# Minibinder design against an alphaproteobacterial copper metallochaperone

Target, a copper metallochaperone from Alphaproteobacteria (possibly a single domain): MRTLIVSLALFAAACGAPEQVPAPAESAGPTVSVSEAWATPTPGGVAVSAGYLTIANSGAEADRLVGAATPRAGRVELHTMTMTDGIMEMRQIESIDVPAGGSAAFAPGGNHLMFIDVATPFAEGEDIPLTLTFEHAGDVQATLPVRAGGHSGH

Starting binder: QYKNYPKTVEYKGKTYEVVPIPMQINGKRLYYVKLGDKRYLATYQEEDKASVLKQKFINLLAKVQ

Modelled complex:
């Protein structure tokens, strides 16, 4: 006749347990790729050059480019170009976001690589090895053919 | 390739080195002067007089100081 104690609190833990969320992250290596990559030749007497590329992220999670390096330069910096009140300025940035399922492209007035302390000049027809370091994908290798950028036409 | 550009610009008693960058905007080559840790950019066509680029940098230096 009396209502039972709902001592059923004893299975509150097991039944409402997780709906199982296996988060497979097996898309590491091939989730980030580089295309349309190239570097400019160094100007005569100047030990700097520029690099351009497109980064595609086919993964389910966003990633971030946090560094770059090559044995052909003392360092590689990530740069952006800004214009405010008619003043153009280059500045170094620490990282470049690459959205999940999206891409990041390097373009005039935007992001680019700067090769600093280039001891052996970049000459047209050479290939520059580049290691890109991503926050999640880790190190990714790319090859940048050297070609004349804005003067490559006739 | 980068032959006909002013190598320096004078402003308020200081000499600034003009450095070419292998980059272009709208078909014009880019050059910079460095002030501290920043690089200020200007476009220049080598067919123009050197005073054109020098004046661009003088105007920039006046604005940012």
């Amino acid at each position: 006749m009396r209502t039972l104690i709902v001592s059923l609190a004893l299975f509150a833990a097991a039944c409402g347990a997780p709906e199982q969320v296996p988060a497979p992250a097996e898309s590491a290596g091939p989730t980030v790729s580089v295309s349309e990559a190239w570097a400019t030749p160094t100007p005569g007497g100047v030990a700097v050059s520029a690099g351009y590329l497109t980064i595609a992220n086919s993964g389910a999670e966003a990633d971030r480019l946090v560094g770059a390096a090559t044995p052909r330069a003392g360092r590689v910096e990530l740069h952006t170009m800004t214009m405010t009140d008619g003043i153009m300025e280059m500045r170094q940035i620490e990282s470049i976001d690459v959205p999940a399922g999206g891409s990041a492209a390097f373009a005039p007035g935007g992001n680019h690589l700067m090769f600093i302390d280039v001891a052996t000049p970049f000459a047209e027809g050479e290939d520059i090895p580049l290691t890109l370091t991503f926050e999640h994908a880790g190190d990714v290798q790319a090859t940048l053919p050297v070609r004349a950028g804005g003067h490559s036409g006739h | 390739q980068y032959k006909n550009y002013p190598k320096t610009v004078e402003y308020k008693g200081k000499t600034y080195e003009v450095v070419p960058i292998p980059m272009q905007i709208n078909g014009k080559r880019l050059y910079y002067v460095k002030l501290g840790d920043k690089r200020y950019l200007a476009t220049y066509q080598e067919e123009d007089k050197a005073s054109v680029l020098k004046q661009k940098f003088i105007n920039l230096l006046a604005k940012v100081q």

All structures and binding effects described here were computed, and none was measured experimentally.

1. R29F+R39V+L41F ranked far worse than the starting design, with no reliable bound pose. Binder Arg39 and Leu41, on the fifth strand, had formed backbone hydrogen bonds with target Met90 and Met88, and Leu41 had also nestled against Met81. Arg29 had no stable contact. The mutations may have disturbed this strand pairing.

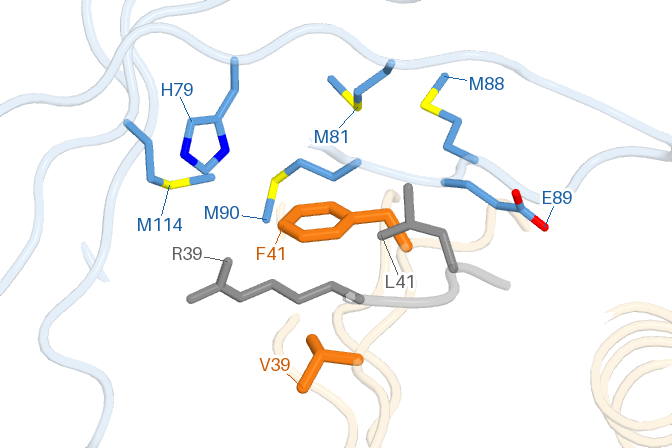
L41F and R39V near target Met81, Met88 and Met90, with old side chains gray, new ones orange and target residues blue. Throughout, dashed lines are the polar contacts of just the one model drawn; only those that persist from model to model count as bonds in the text.

2. P22D+Q24E+T43L left the ranking essentially unchanged. The binder's loop residue Pro22 had rested on target Thr40, Pro43 and Ser49, whereas Asp22 met Pro41. On the binder's strands, Glu24 reached target Gly150 and Leu43 reached Met88. Gains and losses may have cancelled, and the starting design was retained.

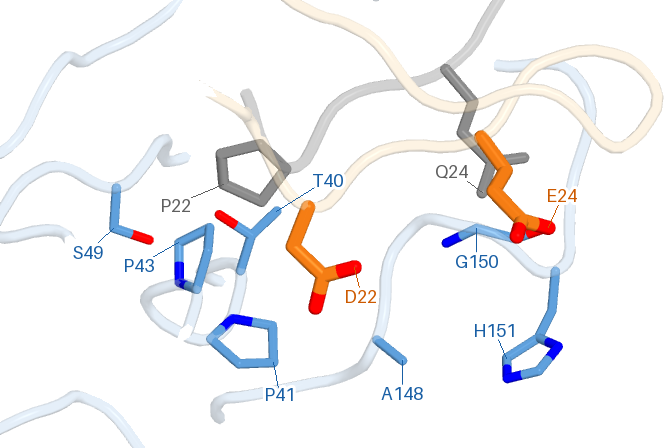
P22D and Q24E near target Thr40, Pro41, Pro43 and Gly150.

3. For Q24R+Y40T+L41R, the predicted effect was strongly negative, and the candidate could not be placed with confidence. Binder Tyr40 had covered target Ile87 and Glu89, while Gln24 had only grazed Pro108. Removing the ring and putting a charge among the methionines around binder position 41 probably suited this largely nonpolar surface poorly.

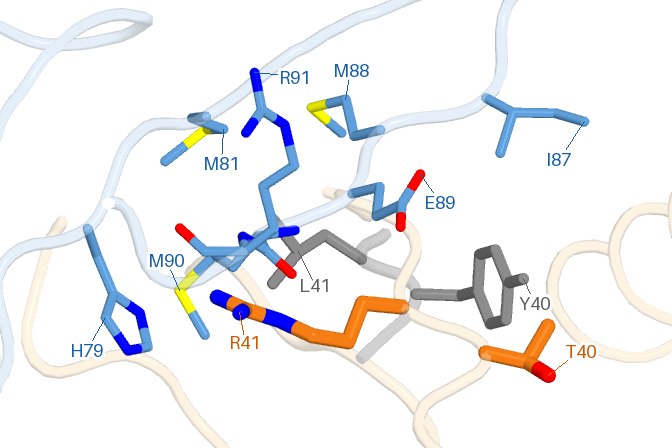
L41R and Y40T, overlaid on the earlier pose, near target Met81, Ile87, Met88 and Met90.

4. With I21F+Q24E+K49S, the modelled interface improved greatly. The binder's loop residue Ile21 had touched only target Met90, but Phe21 also reached Ala50, Met81, His112 and Met114. Binder Met23 shifted from target Ala50 toward Pro108 and Gly109. Neither Glu24 nor Ser49 held a contact, so an aromatic ring filling a methionine-rich hollow was the likeliest explanation, though it was not tested alone. This became the best design so far.

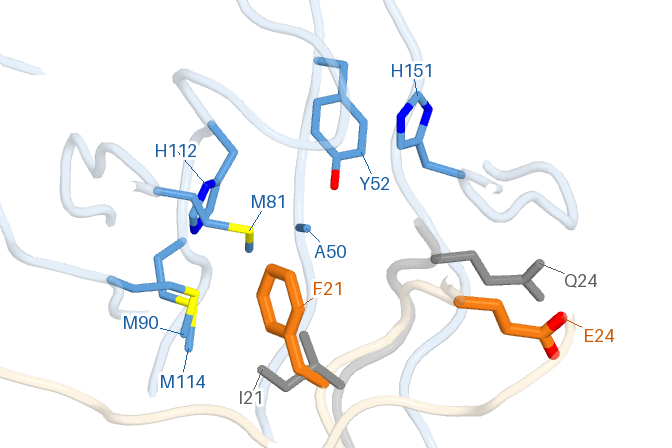
I21F and Q24E, with target Ala50, Met81, Met90, His112 and Met114.

5. P20F+I25Q+Y32I was predicted to diminish binding sharply, and yielded no dependable pose. Each mutation replaced a binder residue involved in nonpolar contact: Pro20 with target Pro43 and Val46, Ile25 with Met88, and Tyr32 with Met90 and Met114. Their individual costs could not be separated.

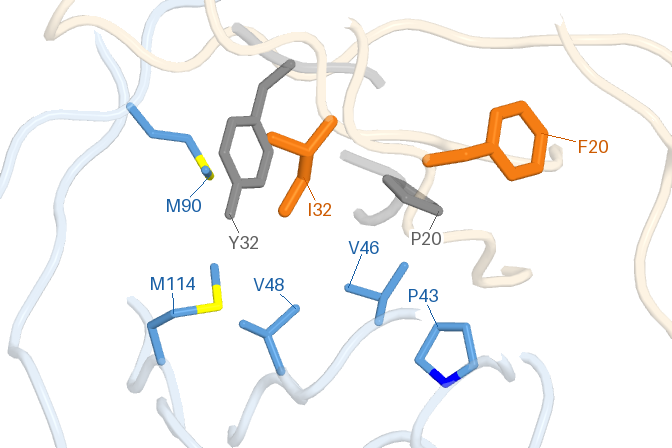
Y32I and P20F near target Pro43, Val46, Met90 and Met114.

6. Y5S+R39K+L41F ranked far below the best design so far, and its placement was uncertain. Binder Tyr5 had only brushed target Val46, and Lys39 preserved a positive charge. Phenylalanine's extra bulk at position 41, beside target Met88 and Met90, was a plausible but unproven cause.

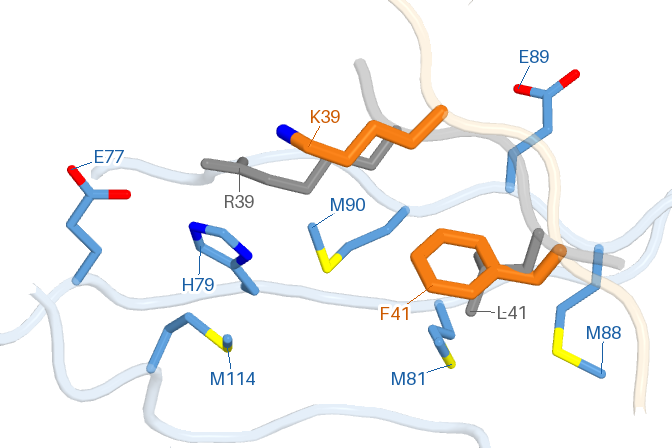
L41F and R39K near target Glu77, Met88 and Met90.

7. The modelled interface deteriorated markedly with K38E+R39H+L41F. Reversing the charge at binder position 38 removed a salt bridge to target Glu89. Binder His39 still hydrogen-bonded to the backbone of target Met90, but the pairing between the two backbones was lost. Phe41 touched the target methionines without leucine's backbone bond to Met88, suggesting that side-chain contact could not replace strand pairing.

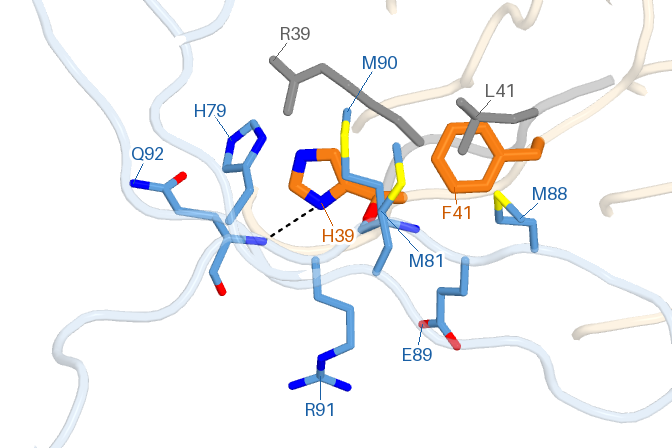
R39H and L41F near target Met81, Met88, Glu89 and Met90.

8. P20L+R39E+L60P had a strongly negative predicted effect and gave no trustworthy pose. Glu39 reversed a binder charge that had sat close to target Arg75, but any benefit went unseen. Proline may have distorted the binder's helix where Leu60 had met target Ile87, while Leu20 replaced the rigid ring lying against Pro43 and Val46.

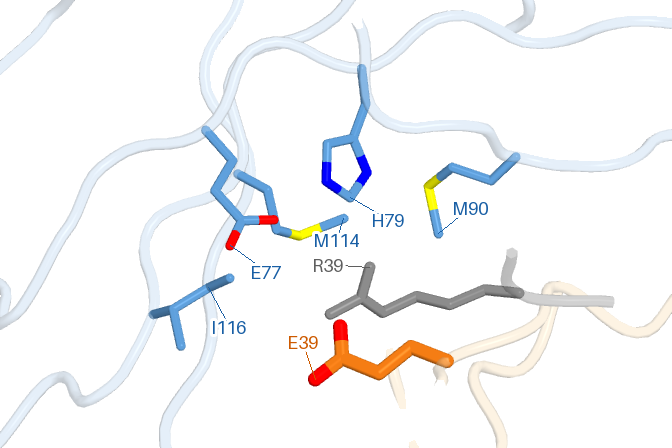
R39E near target Glu77, His79 and Met90.

9. F21I+M23E+D37E ranked much worse. Back at isoleucine, binder position 21 touched only target Met90. Binder Glu23 exchanged methionine's contacts with target Met81, Pro108 and Gly109 for a hydrogen bond to Tyr52, and Glu37 made no lasting contact. The polar bond apparently could not repay the nonpolar contact lost at positions 21 and 23.

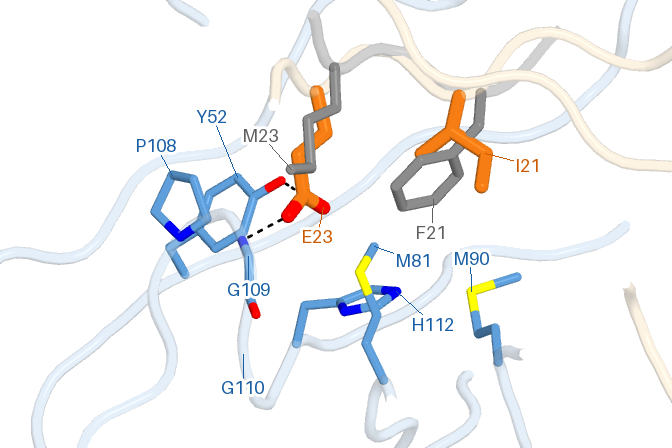
M23E and F21I near target Tyr52, Met81, Met90 and His112.

10. V19S+R39I+L41P was predicted to diminish binding substantially. Binder Ile39 kept the backbone bond to target Met90, but Pro41, which has no amide hydrogen to donate, lost the one to Met88. Binder Phe21 also slipped away from target Ala50 and Met81, and Ser19 gave up a faint contact with Val46 and Val48. Broken strand pairing probably contributed.

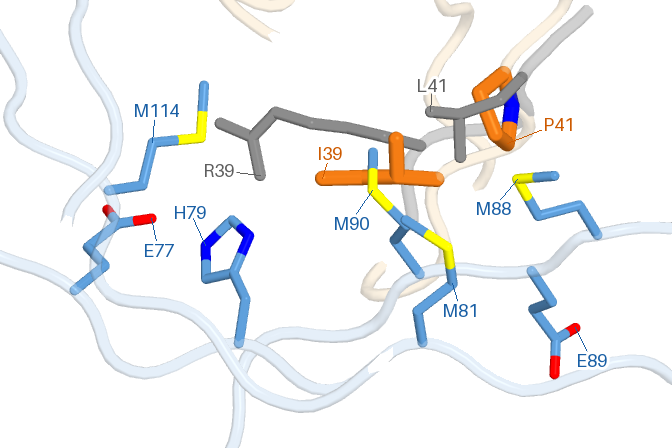
R39I and L41P near target Met81, Met88 and Met90.

11. With F21V+M23E+L30A, the ranking fell steeply and no convincing pose emerged. Binder positions 21 and 30 both became smaller, while position 23 became charged. Together, the mutations probably stripped too much nonpolar cover from target Met81, Met88 and Met90.

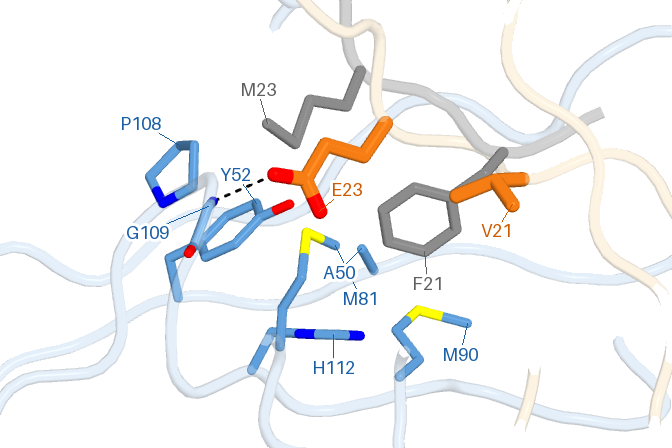
M23E and F21V near target Ala50, Tyr52, Met81 and Met90.

12. P22E+M23S+L30V made the modelled interface deteriorate severely. Binder Glu22 gained a hydrogen bond involving the backbone at target Thr40, and Ser23 gained one to Tyr52. However, Val30 fell short of target Met88, and binder positions 21 and 23 both left Met81. Although binder Ile25 and Leu41 now touched Met81, the new contacts seemed a poor substitute.

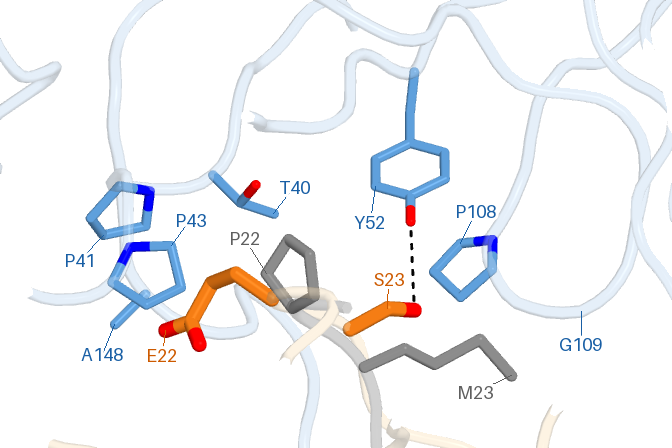
P22E and M23S near target Thr40, Pro43 and Tyr52.

13. Y2W+P20A+R39K ranked worse. Binder Trp2 met target Pro43 as tyrosine had, and Lys39 kept its backbone bond to Met90 without sitting close to Arg75. Binder Ala20 retained target Val46 but lost Pro43. That loss, or a more flexible loop, may have accounted for the decline.

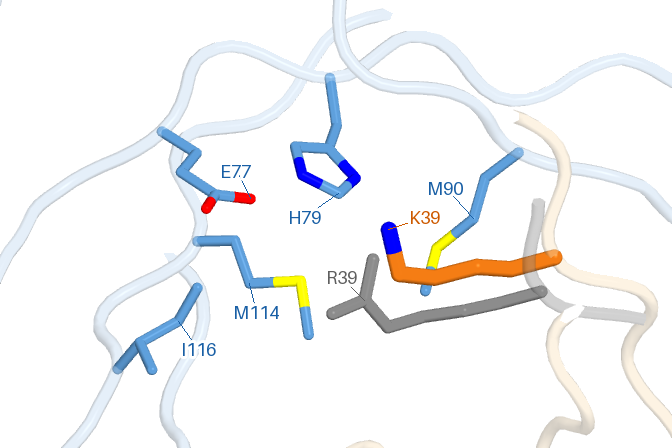
R39K near target Glu77, Met90 and Met114.

14. S51E+N59D+L60I was predicted to boost binding. All these mutations lay in the binder's helix, where Glu51 and Asp59 had no stable target contact. Binder Ile60 leaned on target Ile87 as leucine had, while Val64 ceased to touch it. The contacts did not explain the gain. This candidate was carried forward as the best design so far.

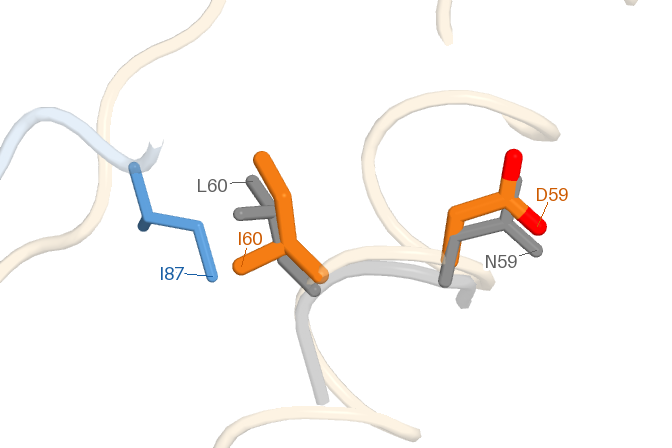
L60I and N59D, with target Ile87.

15. The predicted effect of M23E+L41I+K63I was negative. Binder Ile41 preserved the backbone bond to target Met88 and added Met81, while Ile63 stayed on Ile87. Binder Glu23 hydrogen-bonded to target Tyr52 and the Gly109 backbone but left Met81, and binder Leu30 lost Met88. The cost of partly burying a charge at position 23 may have outweighed the new bonds.

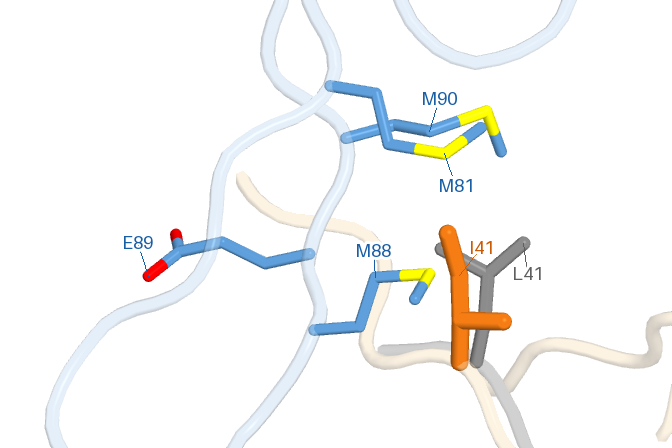
L41I near target Met81, Met88, Glu89 and Met90.

16. Y2V+E24K+K38P ranked about level with the best design so far. Binder Val2 still touched target Pro43, and Lys24 made no lasting contact. Binder Pro38 gave up the salt bridge to target Glu89 but formed a backbone hydrogen bond with Gln92, which may have compensated. Contacts also shifted around binder positions 21 to 23. The mutations were not kept.

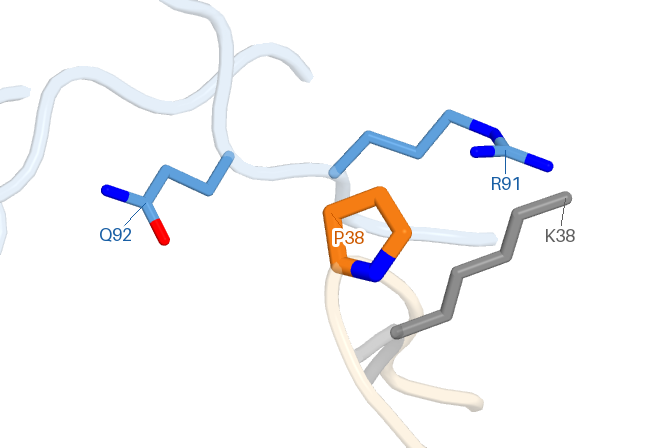
K38P, with the earlier binder overlaid on the new pose, near target Arg91 and Gln92.

Candidate 14 was the best overall. It carried I21F+Q24E+K49S+S51E+N59D+L60I, ranked far better than the start and had a confidently predicted interface.

Final binder: QYKNYPKTVEYKGKTYEVVPFPMEINGKRLYYVKLGDKRYLATYQEEDSAEVLKQKFIDILAKVQ

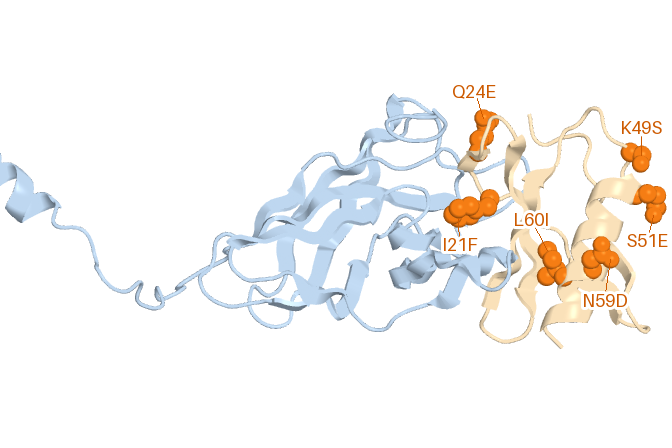
The final complex, with the target pale blue, the binder pale orange and side chains that differ from the start as orange spheres.

The predictions favor a binder that pairs a strand with target Met88 and Met90 and covers the neighboring methionines with nonpolar side chains. Because mutations always came in groups, the preference at each position is an inference. Binder position 21 appears to need an aromatic ring, with phenylalanine reaching target Ala50, Met81, Met90, His112 and Met114. Arg39 and Leu41 supply the backbone pairing, and every candidate that changed either ranked lower. Binder Met23, Ile25, Leu30 and Tyr32 complete the nonpolar cover, Pro20 lies against target Pro43 and Val46, and Tyr40 and Ile60 meet target Ile87. Binder positions 2, 22, 24 and 38 tolerated some substitutions.

The predictions argue against shrinking position 21 or 30, putting an aromatic, charged or proline residue at 41, and trading Met23 for a polar side chain, even one that gains a hydrogen bond to target Tyr52.